# Side-chain recognition of an ArsR family regulator by a helical minibinder

The binder covered a strongly acidic surface on an ArsR family transcriptional regulator from Cyanobacteriota. There, loops rich in glutamate and aspartate adjoined short strands and a helix bearing both acidic and hydrophobic side chains. All structures and binding outcomes described here were computational estimates, and none was measured.

Target sequence: MFTPIKPVQQPIPQEVTKHVAEYFSILSEPMRLKILNLLRDEERCVQDLVEATKTSQANVSKHLKVMLQAGILSRRTEGTSAYYCVEDELTFELCHLVCDRLAARIEQQAQHFRAFSVSNKPRNQASTQESDPESSS

Starting sequence of the 86-residue binder: SARRRFRFFLAQIRRQLARALEFAENASPEAAVRRLRFLKEAMTRRFRKLKEKTKGAEGTAEFTAAFNELMSELQDALDEYERLAA

Folding the sequences together gives this model.
Amino acid sequence: MFTPIKPVQQPIPQEVTKHVAEYFSILSEPMRLKILNLLRDEERCVQDLVEATKTSQANVSKHLKVMLQAGILSRRTEGTSAYYCVEDELTFELCHLVCDRLAARIEQQAQHFRAFSVSNKPRNQASTQESDPESSS
Amino acid sequence: SARRRFRFFLAQIRRQLARALEFAENASPEAAVRRLRFLKEAMTRRFRKLKEKTKGAEGTAEFTAAFNELMSELQDALDEYERLAA
């Protein structure tokens, strides 16, 4: 049996809490999330990001600097162009988990509204039919 | 140049793999598996995209061999933690 690092000790120290909060504050900006999604699978230069986000170069550069300084992105230069890419896949792992949870909540809410408006009958049958192809006809 | 892009990409992969392996040593086997699988999938997608963008470039064979070596190291670790999680 593999033993992980020491058990959870005490509550997170206050100075650690501040750093964690700062990290999440970086992710709390919609434009930064949009830029991160554009960088998911490949590096891009600033101009590509400006075109894709339809905002100013100054705004894009500001967001990139924040994420670079936080270690979320890395940068290389080639000639006069700067190219940015993901340095830490943990950021995407966190976003993935959050997106999955939010999608589940939205679906649950949609099911609730449908059940309420259609004489409270649940709509759970849709996923069951997908798993039983022999009964389709 | 393509070789400069390849070296930059490989250096980044090595750093991310090193961090993931350090995390895995200090985490539950299940958490280690999750982190290493996520990294494997992300690096594979990025590798395919970079190869696509650099098709025909000099050094592609060396780049592919180096990438495959890193992914083999990642896979060996993933296999070990999967056994521990079972």

The binder's first helix lay across the target strands around S74–R76 and C85, continuing past E87. Its second helix ran from target F92, E93 and H96 to the loop containing D41 and E42. Each candidate was made from, and compared with, the parent sequence, meaning the best design up to that point.

1. F38H left predicted binding about the same. The phenylalanine, in the second helix, had rested against target F92, E93 and H96. Histidine touched E89 and E93 and formed a hydrogen bond to E89, so a polar gain may have offset the lost aromatic contacts. The substitution was not carried forward.

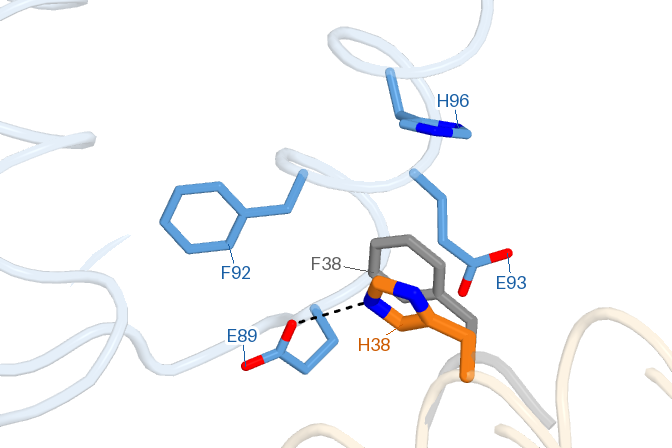
F38H beside target E89, F92, E93 and H96, with the old side chain gray, the new one orange and target residues blue. Dashes in these pictures mark polar contacts in a single prediction; the text counts only contacts that most of the models share.

2. With K53L, the candidate was predicted to bind far more weakly. The lysine, late in the second helix, had formed a salt bridge with target E42, which uncharged leucine cannot do. The binder could no longer be placed reliably, suggesting that this charge pair helped anchor it.

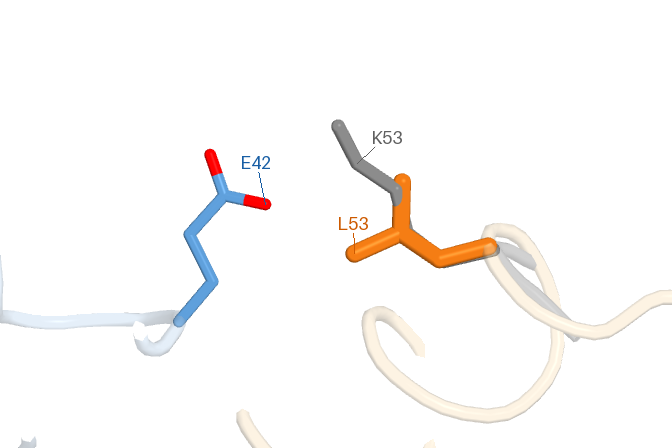
K53L near target E42, with the candidate laid onto the parent's pose.

3. R5T was predicted to bind more weakly than the parent sequence. In the first helix, R5 had paired with target E43 while lying against the like-charged target R76. Threonine removed that potential repulsion and hydrogen bonded to R76, but lost contact with E43, apparently an unfavorable exchange.

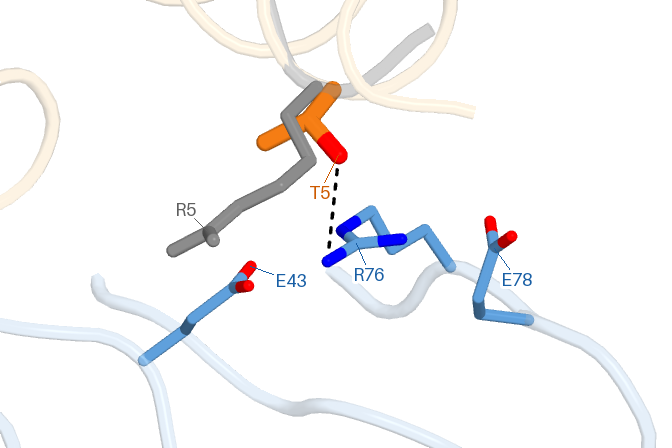
R5T with target E43, R76 and E78.

4. The K49H candidate was expected to bind much more weakly. K49, a turn from K53 on the binder's second helix, had leaned against target E42, and no dependable docking emerged for its replacement. Histidine is shorter and mostly neutral, so it may have lacked the reach or charge suited to this acidic loop.

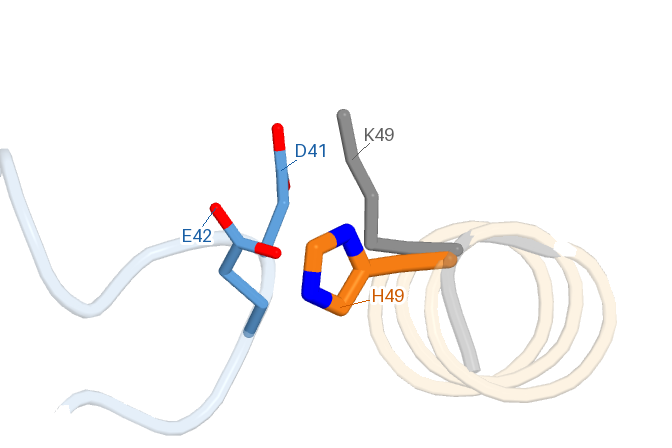
K49H superimposed on the parent's pose, beside target D41 and E42.

5. For K53Y, the prediction was far weaker binding. Tyrosine could not reproduce the salt bridge to target E42, and the binding geometry became uncertain. Since an aromatic side chain able to donate a hydrogen bond fared as poorly as leucine, positive charge was probably what mattered here.

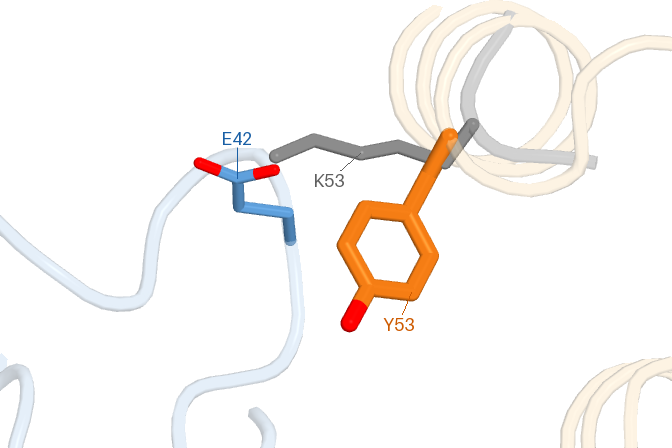
K53Y and target E42, shown in the parent's pose.

6. R34N made little difference to predicted binding. Both arginine and asparagine at this second-helix position only grazed target E93. Removing a positive charge was thus tolerated at a site where it had no close partner, although the parent sequence was retained.

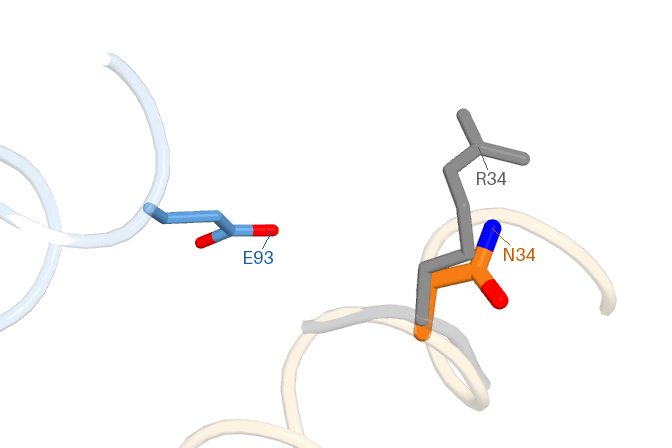
R34N near target E93.

7. Carrying R5N, the binder was predicted to bind more weakly. Asparagine stayed against target R76 and replaced the salt bridge to E43 with a hydrogen bond, while binder K49 gained contact with target D41. As with threonine, hydrogen bonding from a short side chain did not appear to compensate for arginine.

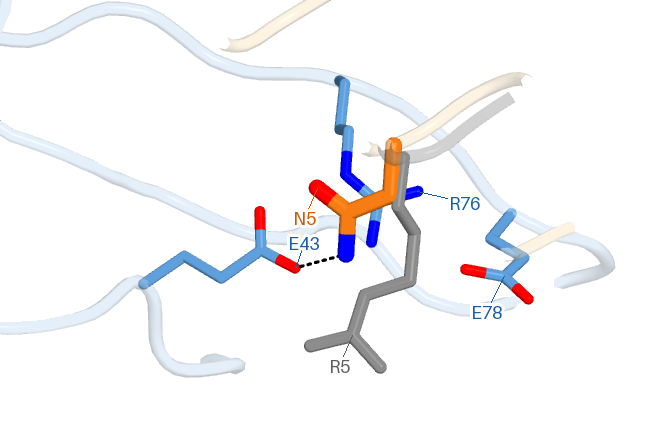
R5N among target E43, R76 and E78.

8. L39M+R45K was predicted to bind far more weakly. In the parent's second helix, L39 had touched target E89, and R45 had formed a salt bridge with target D41, close to R40. The substitutions preserved hydrophobicity and charge, respectively, yet no trustworthy arrangement of the complex was found. Side-chain shape may have mattered, but the loss could not be assigned to either substitution.

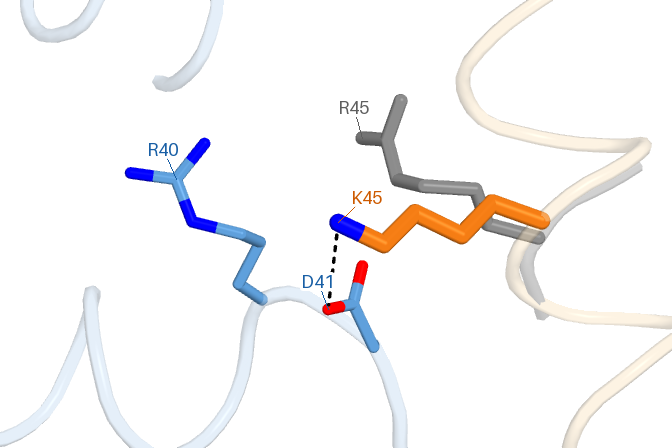
R45K with target R40 and D41.

9. R46I greatly weakened predicted binding. From the second helix, the arginine had contacted target D41, hydrogen bonded to the V86 backbone and formed a salt bridge with E89, spanning loop, strand and helix. Short, nonpolar isoleucine could supply none of those polar links, a likely reason that the candidate had no well-defined placement.

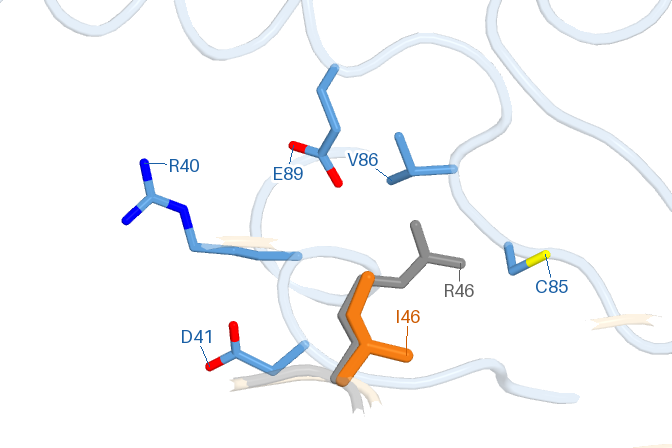
R46I overlaid on the parent's pose, with target R40, D41, C85, V86 and E89.

10. The candidate bearing R5Y was expected to bind more weakly. Tyrosine lay against target E43 and R76 without arginine's salt bridge, and binder F8 lost contact with target S74. The rigid ring may have disturbed the neighboring fit along the strand.

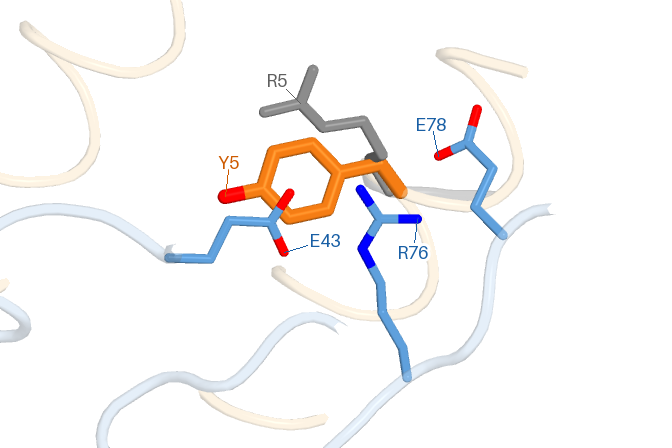
R5Y beside target E43, R76 and E78.

11. Y81H+L84M was predicted to bind about as tightly as the parent sequence. Both positions lay in the third helix and made no persistent contact with the target before or after substitution, consistent with the neutral result. Neither change was kept.

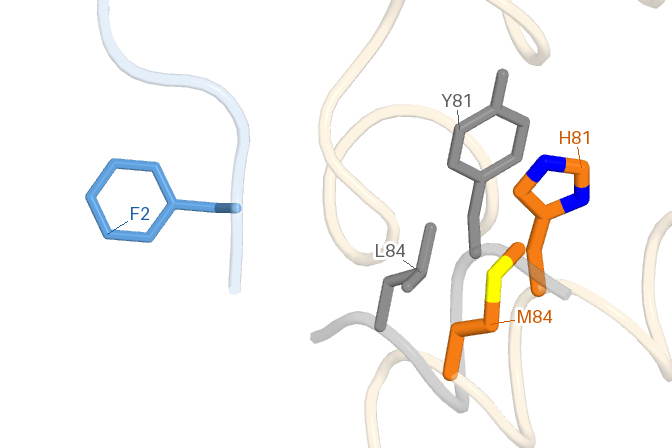
Y81H+L84M, with target F2 drawn.

12. With R19K+L84M, predicted binding weakened. R19, in the first helix, had engaged both the carboxylate and the backbone of target E87, whereas lysine scarcely reached that residue. Binder Q12 and Q16 also lost packing against E87, as did binder A42 against target E89. Because M84 remained off the interface and had been tolerated in the preceding pair, R19K was the likelier cause. Lysine retains the charge but lacks arginine's broad hydrogen-bonding group.

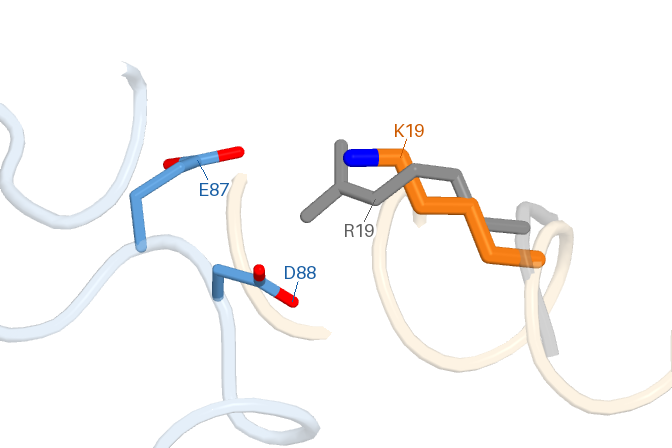
R19K with target E87 and D88.

13. R15H was computed to bind far more weakly. The first-helix arginine had formed a salt bridge with target E87, and the histidine candidate could not be positioned with confidence. The nearby binder R19 apparently could not make up for the lost reach and charge.

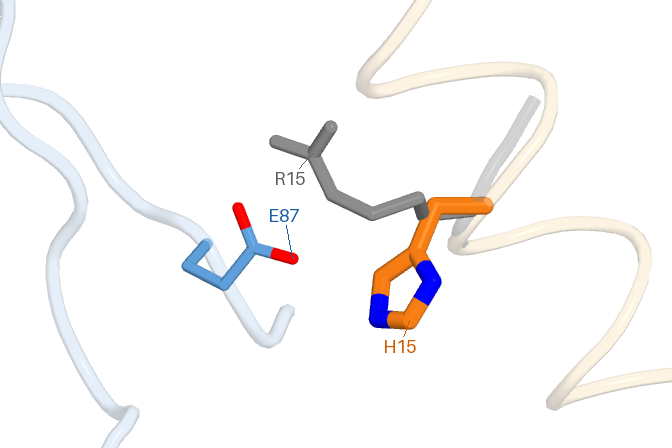
R15H placed in the parent's pose, next to target E87.

14. Q12R was predicted to bind more tightly, and this candidate became the parent sequence. In the first helix, glutamine had hydrogen bonded to target S74 and the V86 backbone while touching E87. Arginine kept only the V86 bond and lay against C85. Binder Q16 and R46 gained hydrogen bonds to the backbones of target V86 and R40, respectively. Against this, Q16 lost its E87 packing and E89 backbone bond, and binder A42 lost contact with E89. The rearranged bonds and the added positive charge near an acidic surface plausibly outweighed those losses.

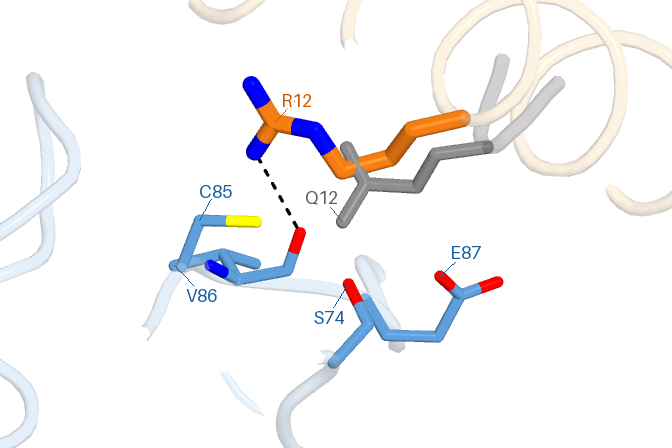
Q12R among target S74, C85, V86 and E87.

15. On the new parent sequence, F38A was predicted to bind more weakly. Where phenylalanine had covered target F92, E93 and H96, alanine merely brushed E93. Together with the tolerated histidine, this suggested that the position needed enough bulk to lie against the target helix.

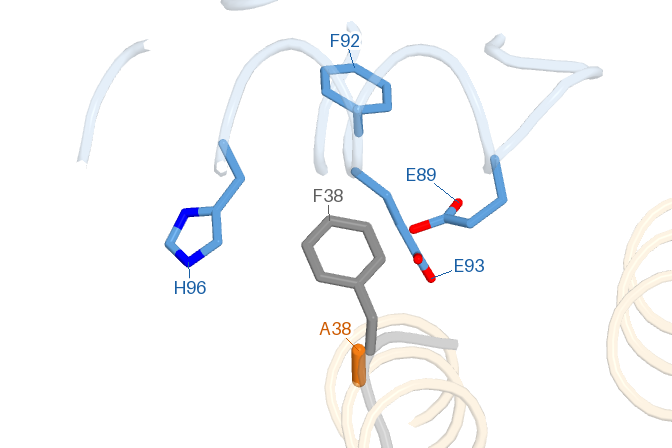
F38A facing target E89, F92, E93 and H96.

16. F38A+K49V gave a candidate expected to bind much more weakly. It lacked both the ring that met the target helix and the lysine beside target E42, and its docking was unresolved. The drop exceeded that for F38A alone, implying a further cost from short, uncharged valine, in keeping with K49H.

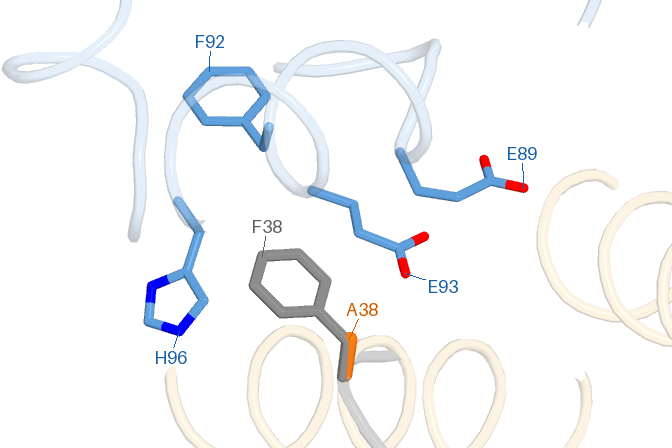
F38A with target E89, F92, E93 and H96, after the candidate was laid onto the parent's pose.

17. Q16K was predicted to bind far more weakly. The first-helix glutamine had hydrogen bonded to the backbones of target V86 and E87. Lysine kept the V86 bond, touched E87 and E89 and gained a salt bridge with E89. However, the E87 backbone bond disappeared, and binder F8 lost contact with target S74, R75 and C85. The new charge pair may have come at the expense of the helix's fit along the strands.

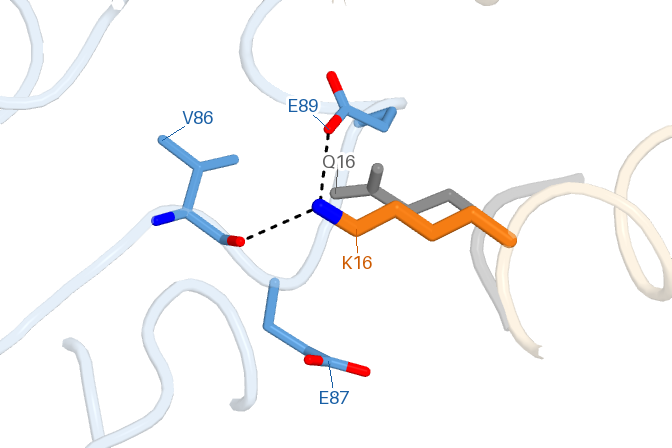
Q16K with target V86, E87 and E89.

18. R5Q left predicted binding essentially unchanged and was not adopted. Glutamine stayed against target R76 without the salt bridge to E43, and binder R45 lost packing against target D41. The E43 bridge was therefore dispensable in this candidate. A long, flexible polar side chain may have suited the site better than threonine, asparagine or tyrosine, although those were tried before Q12R was present.

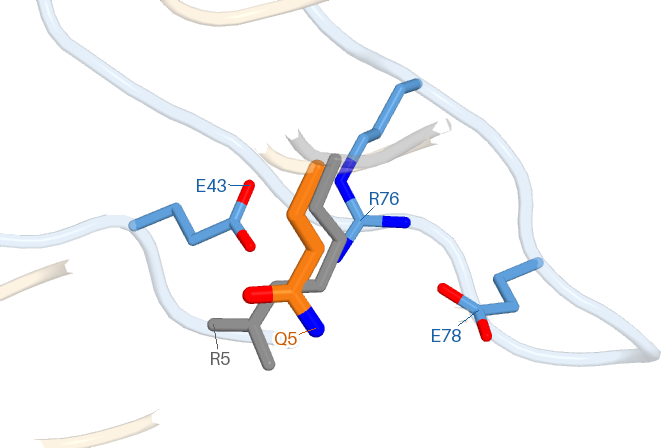
R5Q near target E43, R76 and E78.

19. With I13A+R35H, the candidate was predicted to bind more tightly, and both substitutions were kept. In the second helix, R35 had touched target L90 and formed a salt bridge with E93; histidine rested against both and hydrogen bonded to E93. Binder R19 gained packing against target E87, while binder R45 lost it against D41. Position 13, in the first helix, had no lasting target contact as either residue, but an indirect effect remained possible, so neither substitution could be credited alone.

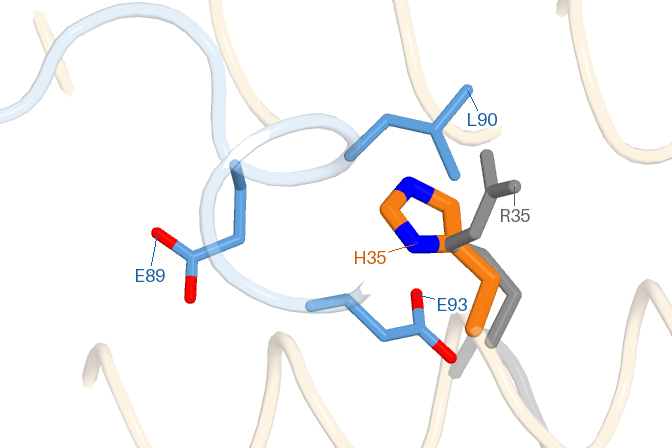
R35H beside target E89, L90 and E93.

The best design overall was candidate 19, which carried Q12R+I13A+R35H. It was predicted to bind far more tightly than the starting design, with a confidently modelled interface.

Final sequence: SARRRFRFFLARARRQLARALEFAENASPEAAVRHLRFLKEAMTRRFRKLKEKTKGAEGTAEFTAAFNELMSELQDALDEYERLAA

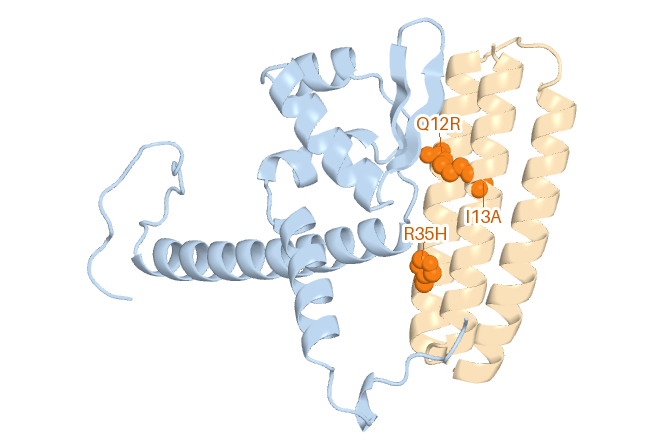
The whole final complex, with the target pale blue, the binder pale orange and the side chains changed by Q12R+I13A+R35H as orange spheres.

Against this target, the predictions favored long, basic binder side chains facing the acidic groups: R15 and R19 at target E87, R46 between D41 and E89, and K49 and K53 at E42. They also favored hydrogen bonds from binder R12 and Q16 to the target backbone around V86, with binder F8 seated on the strands. The target helix was best met by a ring at binder position 38, either phenylalanine or histidine, while H35 was favored in combination with A13. Binder position 5 accepted arginine or glutamine, and positions 34, 81 and 84 tolerated the substitutions tried.

The changes to avoid, by these predictions, were uncharged replacements at binder positions 15, 46, 49 and 53, a short or aromatic side chain at position 5, and alanine at position 38. Charge alone was an insufficient guide: both pairs that exchanged an interface arginine for lysine weakened predicted binding, as did Q16K despite its new salt bridge. Positive charge appeared most useful where the side chain also preserved the surrounding fit.